Side-chain changes in a minibinder against a bacterial response regulator

The binder covers a mostly nonpolar surface, edged with charged residues, on a bacterial two-component response regulator. The surface runs along one target helix and across to a neighboring loop and the start of another helix. The 85-residue binder meets it with helices 1 and 3.

Target sequence: MKKILCVDDEPGILKVVEVVFQLEGFEVHTALSGYEMFEKLQSLTPDIILLDVLMPGMDGFEVCQKLKAEKETEKIPVVMFSVRCDIKDVERATQAGACRHIPKPVGMDNLVQQIKEVLKEMEQES

Starting binder: MKKKKEKKKKARKALLALLSMFFNFVLFAYRRGYKDLERYLDEIAEFFNEFAKYFTPEERKKIIDLMAYLADQLREKERRERRKQ

Predicted structure:
Amino acid sequence: MKKILCVDDEPGILKVVEVVFQLEGFEVHTALSGYEMFEKLQSLTPDIILLDVLMPGMDGFEVCQKLKAEKETEKIPVVMFSVRCDIKDVERATQAGACRHIPKPVGMDNLVQQIKEVLKEMEQES
Amino acid sequence: MKKKKEKKKKARKALLALLSMFFNFVLFAYRRGYKDLERYLDEIAEFFNEFAKYFTPEERKKIIDLMAYLADQLREKERRERRKQ
């Protein structure tokens, strides 16, 4: 069973995404901020992180940079999931180390498909 | 065998379409105002009721719980807005 950690400061968004991935057979964990995410990572090793950009305090670019700067978390694939999706945002996400940038709004079938594609790619690279 | 596989495929598409309706509802709630949001949730409930027989008991429970969660959040926000007047 694959573990996904979903990070977003909007509780309603997290609730929908949690249901989506639970129904797709994932073990789902959620965090309302980068700070809560880092607390959970002390005892959780997710297979993938779904990360919002627009969060108060620590935004998703900063969160991703910190994840990639630490040996314990640098190999965890990070997928950005944000309303911020112009070309500069995509370039900034790539420079921060994210492997995908998915715009909001997106169909839940497309979101699930892209998450599964990233996980499949990680298996082939290992 | 074809009818069973096709029925399961349609059921999964309906389930993901329903969850996309929930997602778009939540995504746009902060940008639109409260007065039409319960009508939108009613439309989601009607969609769910039409397709509910194609969902497993576990799928139905998760959808019902999600609907209740979102409806409660919106009704509480609506009550707060009325108190400010």

Every structure and binding outcome here is computed, and none is measured. Each trial modifies the working design, meaning the best so far, which begins as the starting binder.

Trial 1. Predicted affinity following L27F, L66Q, Y69H and Q73K turns out far lower. In the starting binder, L27 rests against target I13, K104 and P105. On helix 3, L66 covers target K15 and V16, Y69 lies along K15, and Q73 grazes target P11. The variant cannot be placed reliably, so its contacts are unknown. A polar glutamine may suit target V16 poorly, but no single change can be blamed.

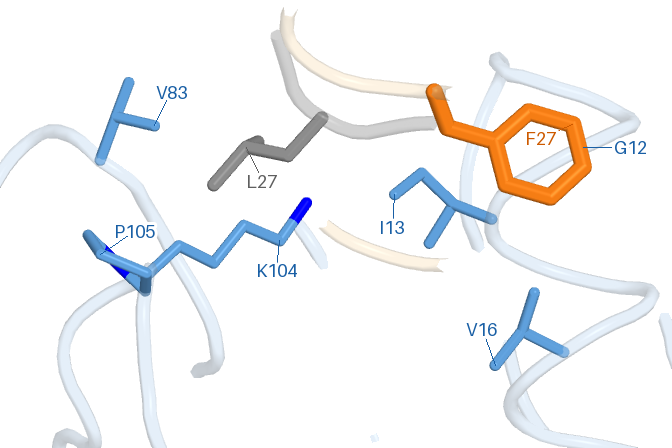
L27F overlaid on the earlier pose near target I13, K104 and P105, with the old side chain gray, the new one orange and target residues blue. These views use one predicted model apiece and draw its polar contacts as dashes; the text follows the consensus of the predictions, so the two can differ.

Trial 2. The binding outlook for L16E, F22W, F28W and L66Y is likely strongly negative. Beforehand, binder L16 meets target M108 and D109, F22 and L66 share target V16, and F28 skims target P105. No dependable complex emerges. Glutamate may be repelled by target D109, and the larger rings may crowd the interface.

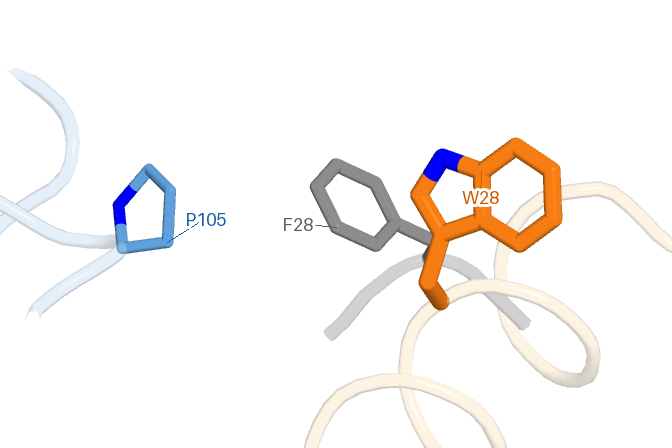
F28W overlaid on the earlier pose beside target P105.

Trial 3. In the R12F, L15V variant, predicted recognition of the target is far poorer than in the working design. Binder R12 forms a salt bridge with target E24, and L15 leans on target L23. Phenylalanine cannot pair with an acid, and valine has less reach than leucine. Either could explain why the variant finds no clear binding position.

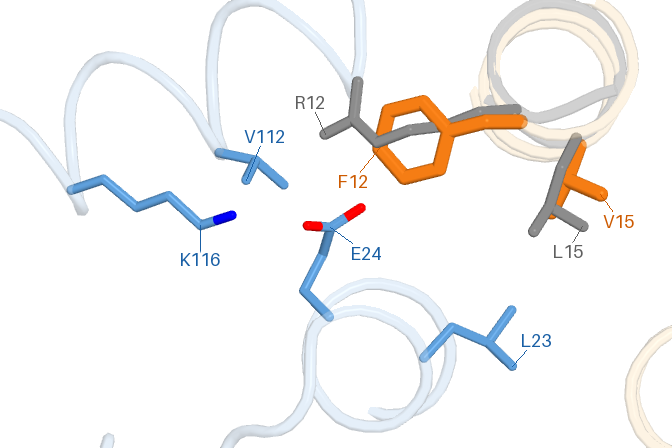
R12F and L15V with target L23, E24, V112 and K116.

Trial 4. Computed affinity following S20V is far lower. Binder S20, on helix 1, hydrogen-bonds to the backbone of target M108, whereas the variant's placement is uncertain. Valine's branched side chain cannot make that bond and may leave a backbone polar group covered without a partner.

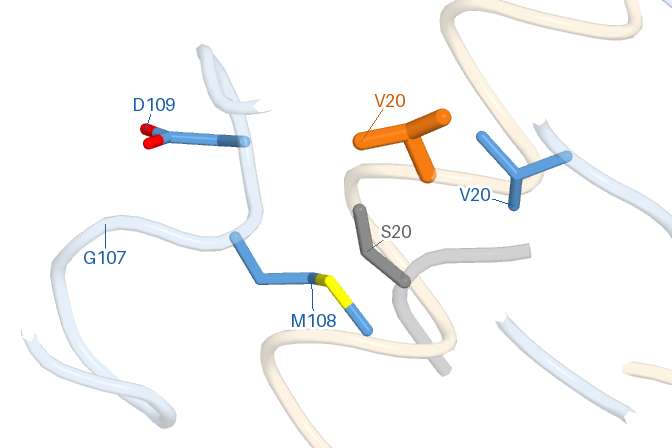
S20V near target V20, G107, M108 and D109.

Trial 5. The binding outlook for L19G is likely positive. Binder L19 presses on target V19 and V20, while glycine only brushes target V16, V20 and M108. Elsewhere on helix 1, L16 gains contact with target E24, and F23 with target P105. Glycine usually costs helix stability, but removing bulk here may let the helix settle more snugly. L19G enters the working design.

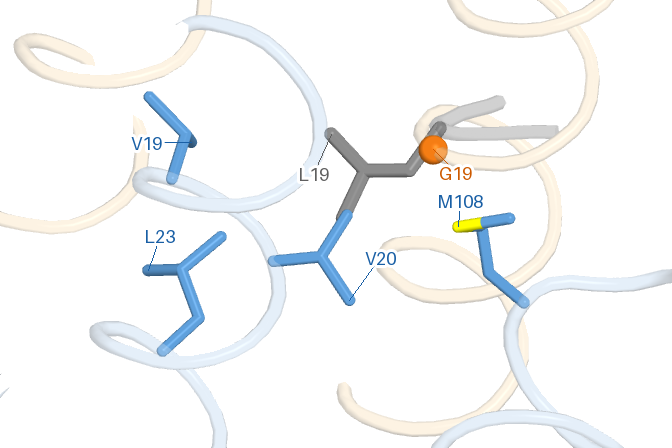
L19G facing target V19, V20, L23 and M108.

Trial 6. In the S20D variant, modelled recognition is poorer than in the working design. Aspartate keeps the bond to the target M108 backbone and fits against G107 and M108. Binder R12 adds a salt bridge to target D109 and binder L27 gains target I13, but binder L16 loses target E24. The added contacts do not explain the decline, which may reflect the cost of partly burying a charge. Serine stays.

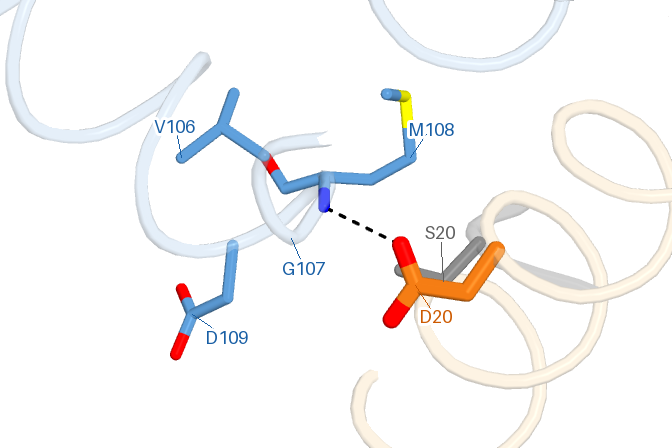
S20D beside target V106, G107, M108 and D109.

Trial 7. Predicted affinity following L16Q falls sharply. Leucine spans target E24, M108 and D109, and glutamine retains only D109. Binder R12 also loses its salt bridge to target E24, and binder F23 its contact with target P105. A nonpolar side chain against target M108 appears to help seat this stretch of helix 1.

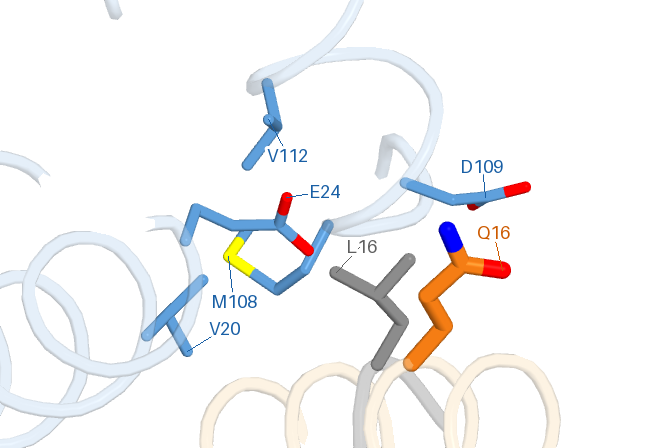
L16Q among target V20, E24, M108, D109 and V112.

Trial 8. For S20D, E58F, E59Q and E78I together, the predicted binding outlook is positive. On helix 3, F58 reaches target L23 where glutamate had no lasting contact, Q59 touches L23 as E59 did, and position 78 stays off the target. Binder D20, R12 and L27 gain the same contacts as in trial 6, and F28 gains target P105. Binder L16 again loses target E24, and binder Y30 loses a hydrogen bond to target E10. Since S20D alone is unfavorable, the benefit probably involves its companions, plausibly the ring covering target L23, though none is isolated. All four changes are carried forward.

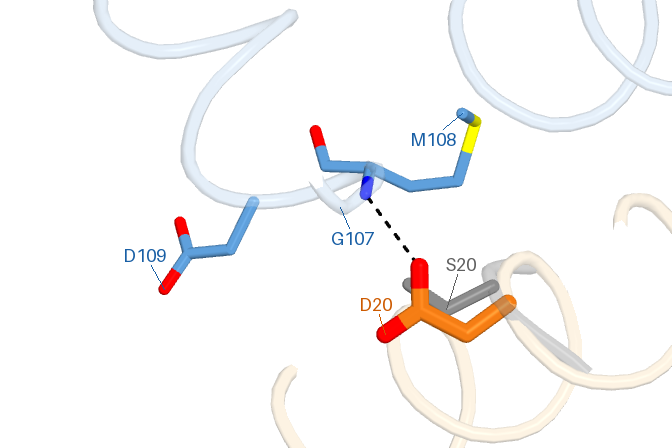
S20D with target G107, M108 and D109.

Trial 9. In the R12G, L15I variant, recognition is expected to be far poorer, and no trustworthy arrangement is found. In the working design, R12 pairs with target E24 and D109 despite the nearby positive charge of target K116, and L15 contacts target L23. Glycine cannot form salt bridges, and isoleucine branches closer to the backbone than leucine. As in trial 3, the two effects cannot be separated.

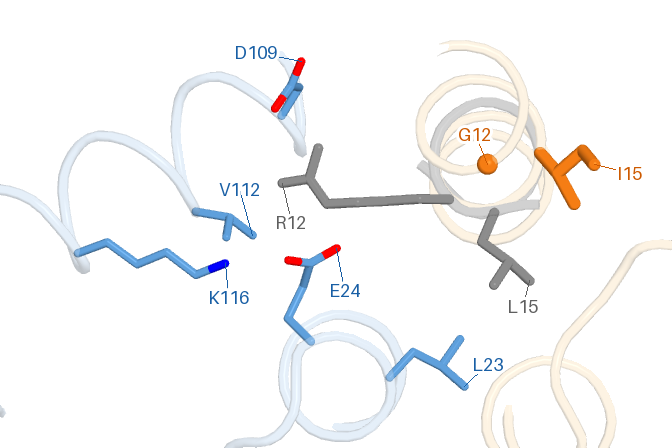
R12G and L15I overlaid on the earlier pose near target L23, E24, D109 and K116.

Trial 10. Modelled affinity following F22R turns out far lower. The ring of binder F22 lies against target V16, and the arginine variant has no well-defined placement. A charged group probably sheds water here without finding a partner on the nonpolar face of the target helix.

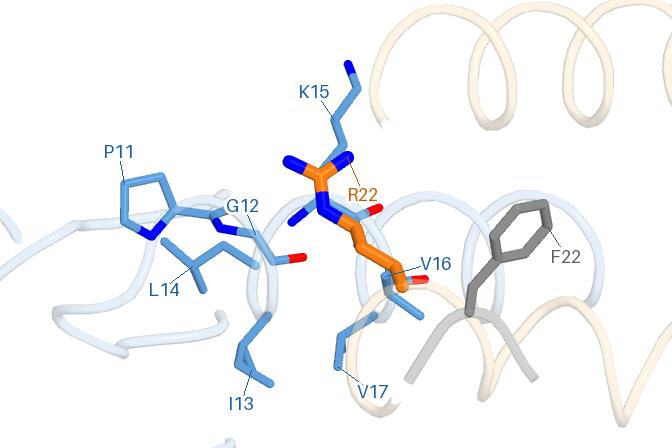
F22R beside the target stretch from P11 to V17.

Trial 11. The binding outlook for L16F with L70F is likely positive. Binder L16 touches target M108 and D109, and F16 extends that reach to V20, E24 and V112. On helix 3, L70 has no persistent contact, whereas F70 lies over target G12 and V16. Binder V26 gains target E10, while R12 loses its bridge to target D109, and D20 and F28 ease away from target M108 and P105, respectively. Both rings seem to fill space that leucine leaves open, though their shares are unknown. Both join the working design.

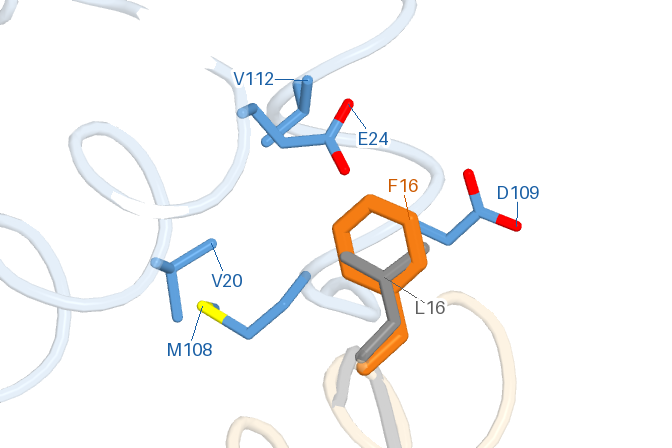
L16F among target V20, E24, M108, D109 and V112.

Trial 12. In the L66F, Y69E variant, predicted recognition is far poorer than in the working design. Binder L66 fits against target K15, V16 and V19, with Y69 also flanking K15. The variant yields no reliable contacts. Glutamate could in principle pair with the lysine, but losing tyrosine's broad surface or crowding position 66 may outweigh that attraction.

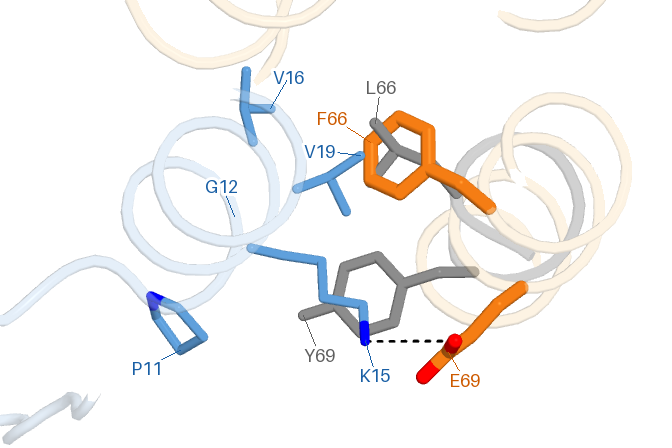
L66F and Y69E near target K15, V16 and V19.

Trial 13. Computed affinity following M67F is essentially unchanged. Neither side chain at this helix 3 position holds a contact with the target, although binder Y69 gains target G12. An extra ring seems to offer little without a surface to meet, and the change is not kept.

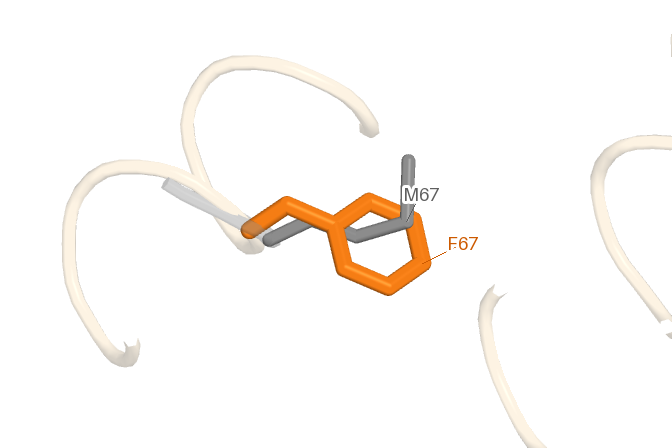
M67F, with no target residue close enough to draw.

Trial 14. The binding outlook for I63M is likely neutral. Isoleucine on helix 3 grazes target L23, and the more flexible methionine grazes both V19 and L23. These contacts are probably too light to matter. I63 stays.

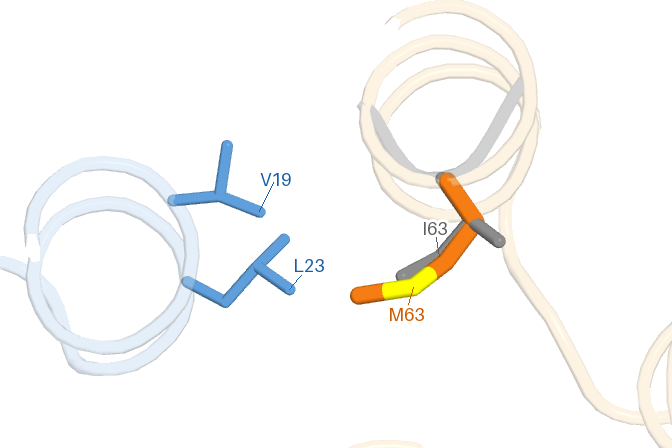
I63M near target V19 and L23.

Trial 15. In the V26A variant, modelled recognition about equals that of the working design. Alanine on helix 1 keeps valine's contacts with target G12 and I13 and gives up E10, suggesting that a small nonpolar side chain suffices. V26 is retained.

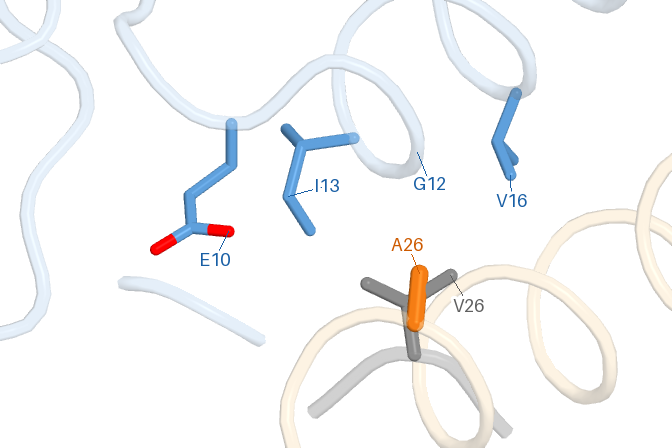
V26A with target E10, G12, I13 and V16.

Trial 16. Predicted affinity following K3P and D65E is about the same. Binder position 3 stays clear of the target. Unlike D65, the longer E65 forms a salt bridge with target K15, but it also approaches target E18. Binder K62 gains target V19. Repulsion from E18 or exposure to water may offset the new charge pair. Neither change is kept.

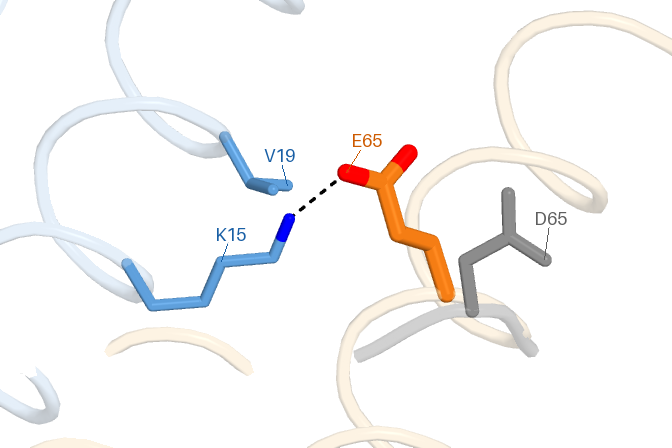
D65E near target K15 and V19.

Trial 17. The binding outlook for I63M with A68D is likely neutral. M63 again only skims target V19 and L23, and binder position 68 makes no sustained contact as alanine or aspartate. The added charge appears tolerable away from the interface. The working design stands.

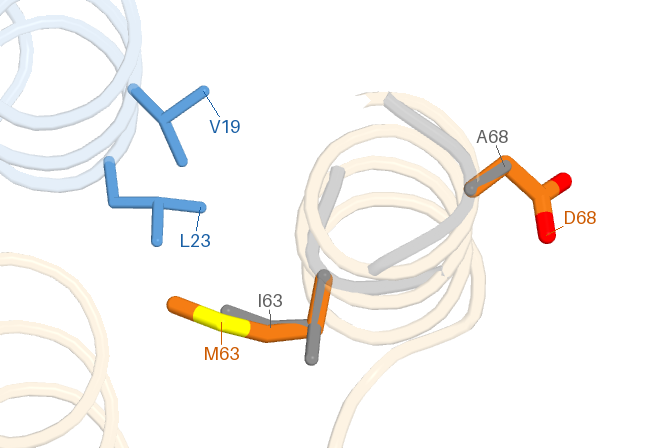
I63M and A68D with target V19 and L23.

Trial 18. In the F22L, V26A, L27Y, I63L variant, predicted recognition is poorer than in the working design. Y27 meets target I13, V83 and K104, where leucine only brushed I13, and L63 sits more firmly on target L23. However, L22 scarcely reaches target V16, binder F23 loses V16, and A26 keeps only target G12. V26A alone is neutral, so thinner coverage of V16 is a plausible cause, though it is not isolated.

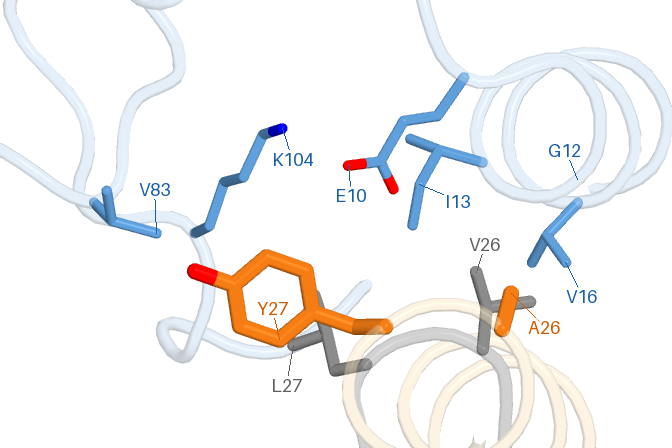
V26A and L27Y near target G12, I13, V83 and K104.

The best design is the one from trial 11, carrying L16F, L19G, S20D, E58F, E59Q, L70F and E78I. It is predicted to bind far better than the starting binder, with a confidently modelled interface.

Final binder: MKKKKEKKKKARKALFALGDMFFNFVLFAYRRGYKDLERYLDEIAEFFNEFAKYFTPFQRKKIIDLMAYFADQLREKIRRERRKQ

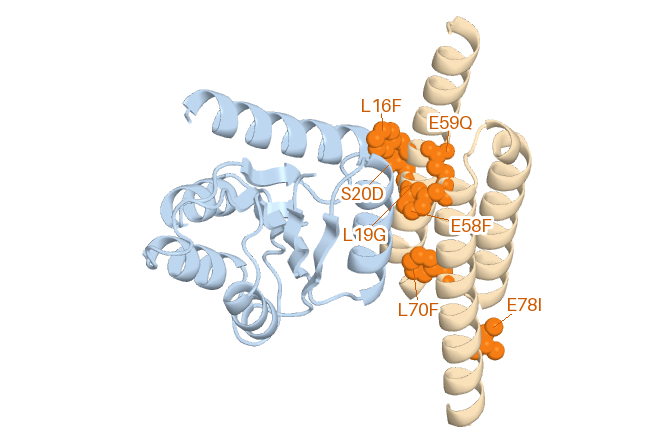
The final complex, with the target pale blue, the binder pale orange and side chains that differ from the start as orange spheres.

The predictions favor a binder that covers the target's nonpolar surface with well-fitted hydrophobic side chains. On helix 1, F16 reaches target V20, M108 and V112, F22 covers target V16, and F23, never varied, spans target I13, V16, F81, K104, P105 and M108. Glycine is preferred to leucine at binder position 19, and valine or alanine serves at 26. On helix 3, L66, Y69 and F70 line the target helix from G12 to V19, while F58 joins binder L15, Q59 and K62 around target L23. The rings at 16, 58 and 70 are supported only in combination with other changes.

The favored designs also keep polar links, from binder R12 to target E24, from K62 to target Q22, and from position 20 to the target M108 backbone. Serine or aspartate supplies that last bond, with serine ahead in the direct comparison.

The predictions argue most directly against glutamine at binder position 16, valine at 20 and arginine at 22, and also against the paired replacements tried at 12 and 15 or at 66 and 69. Changes at the fringe, even one that adds a salt bridge, bring no evident gain in predicted binding.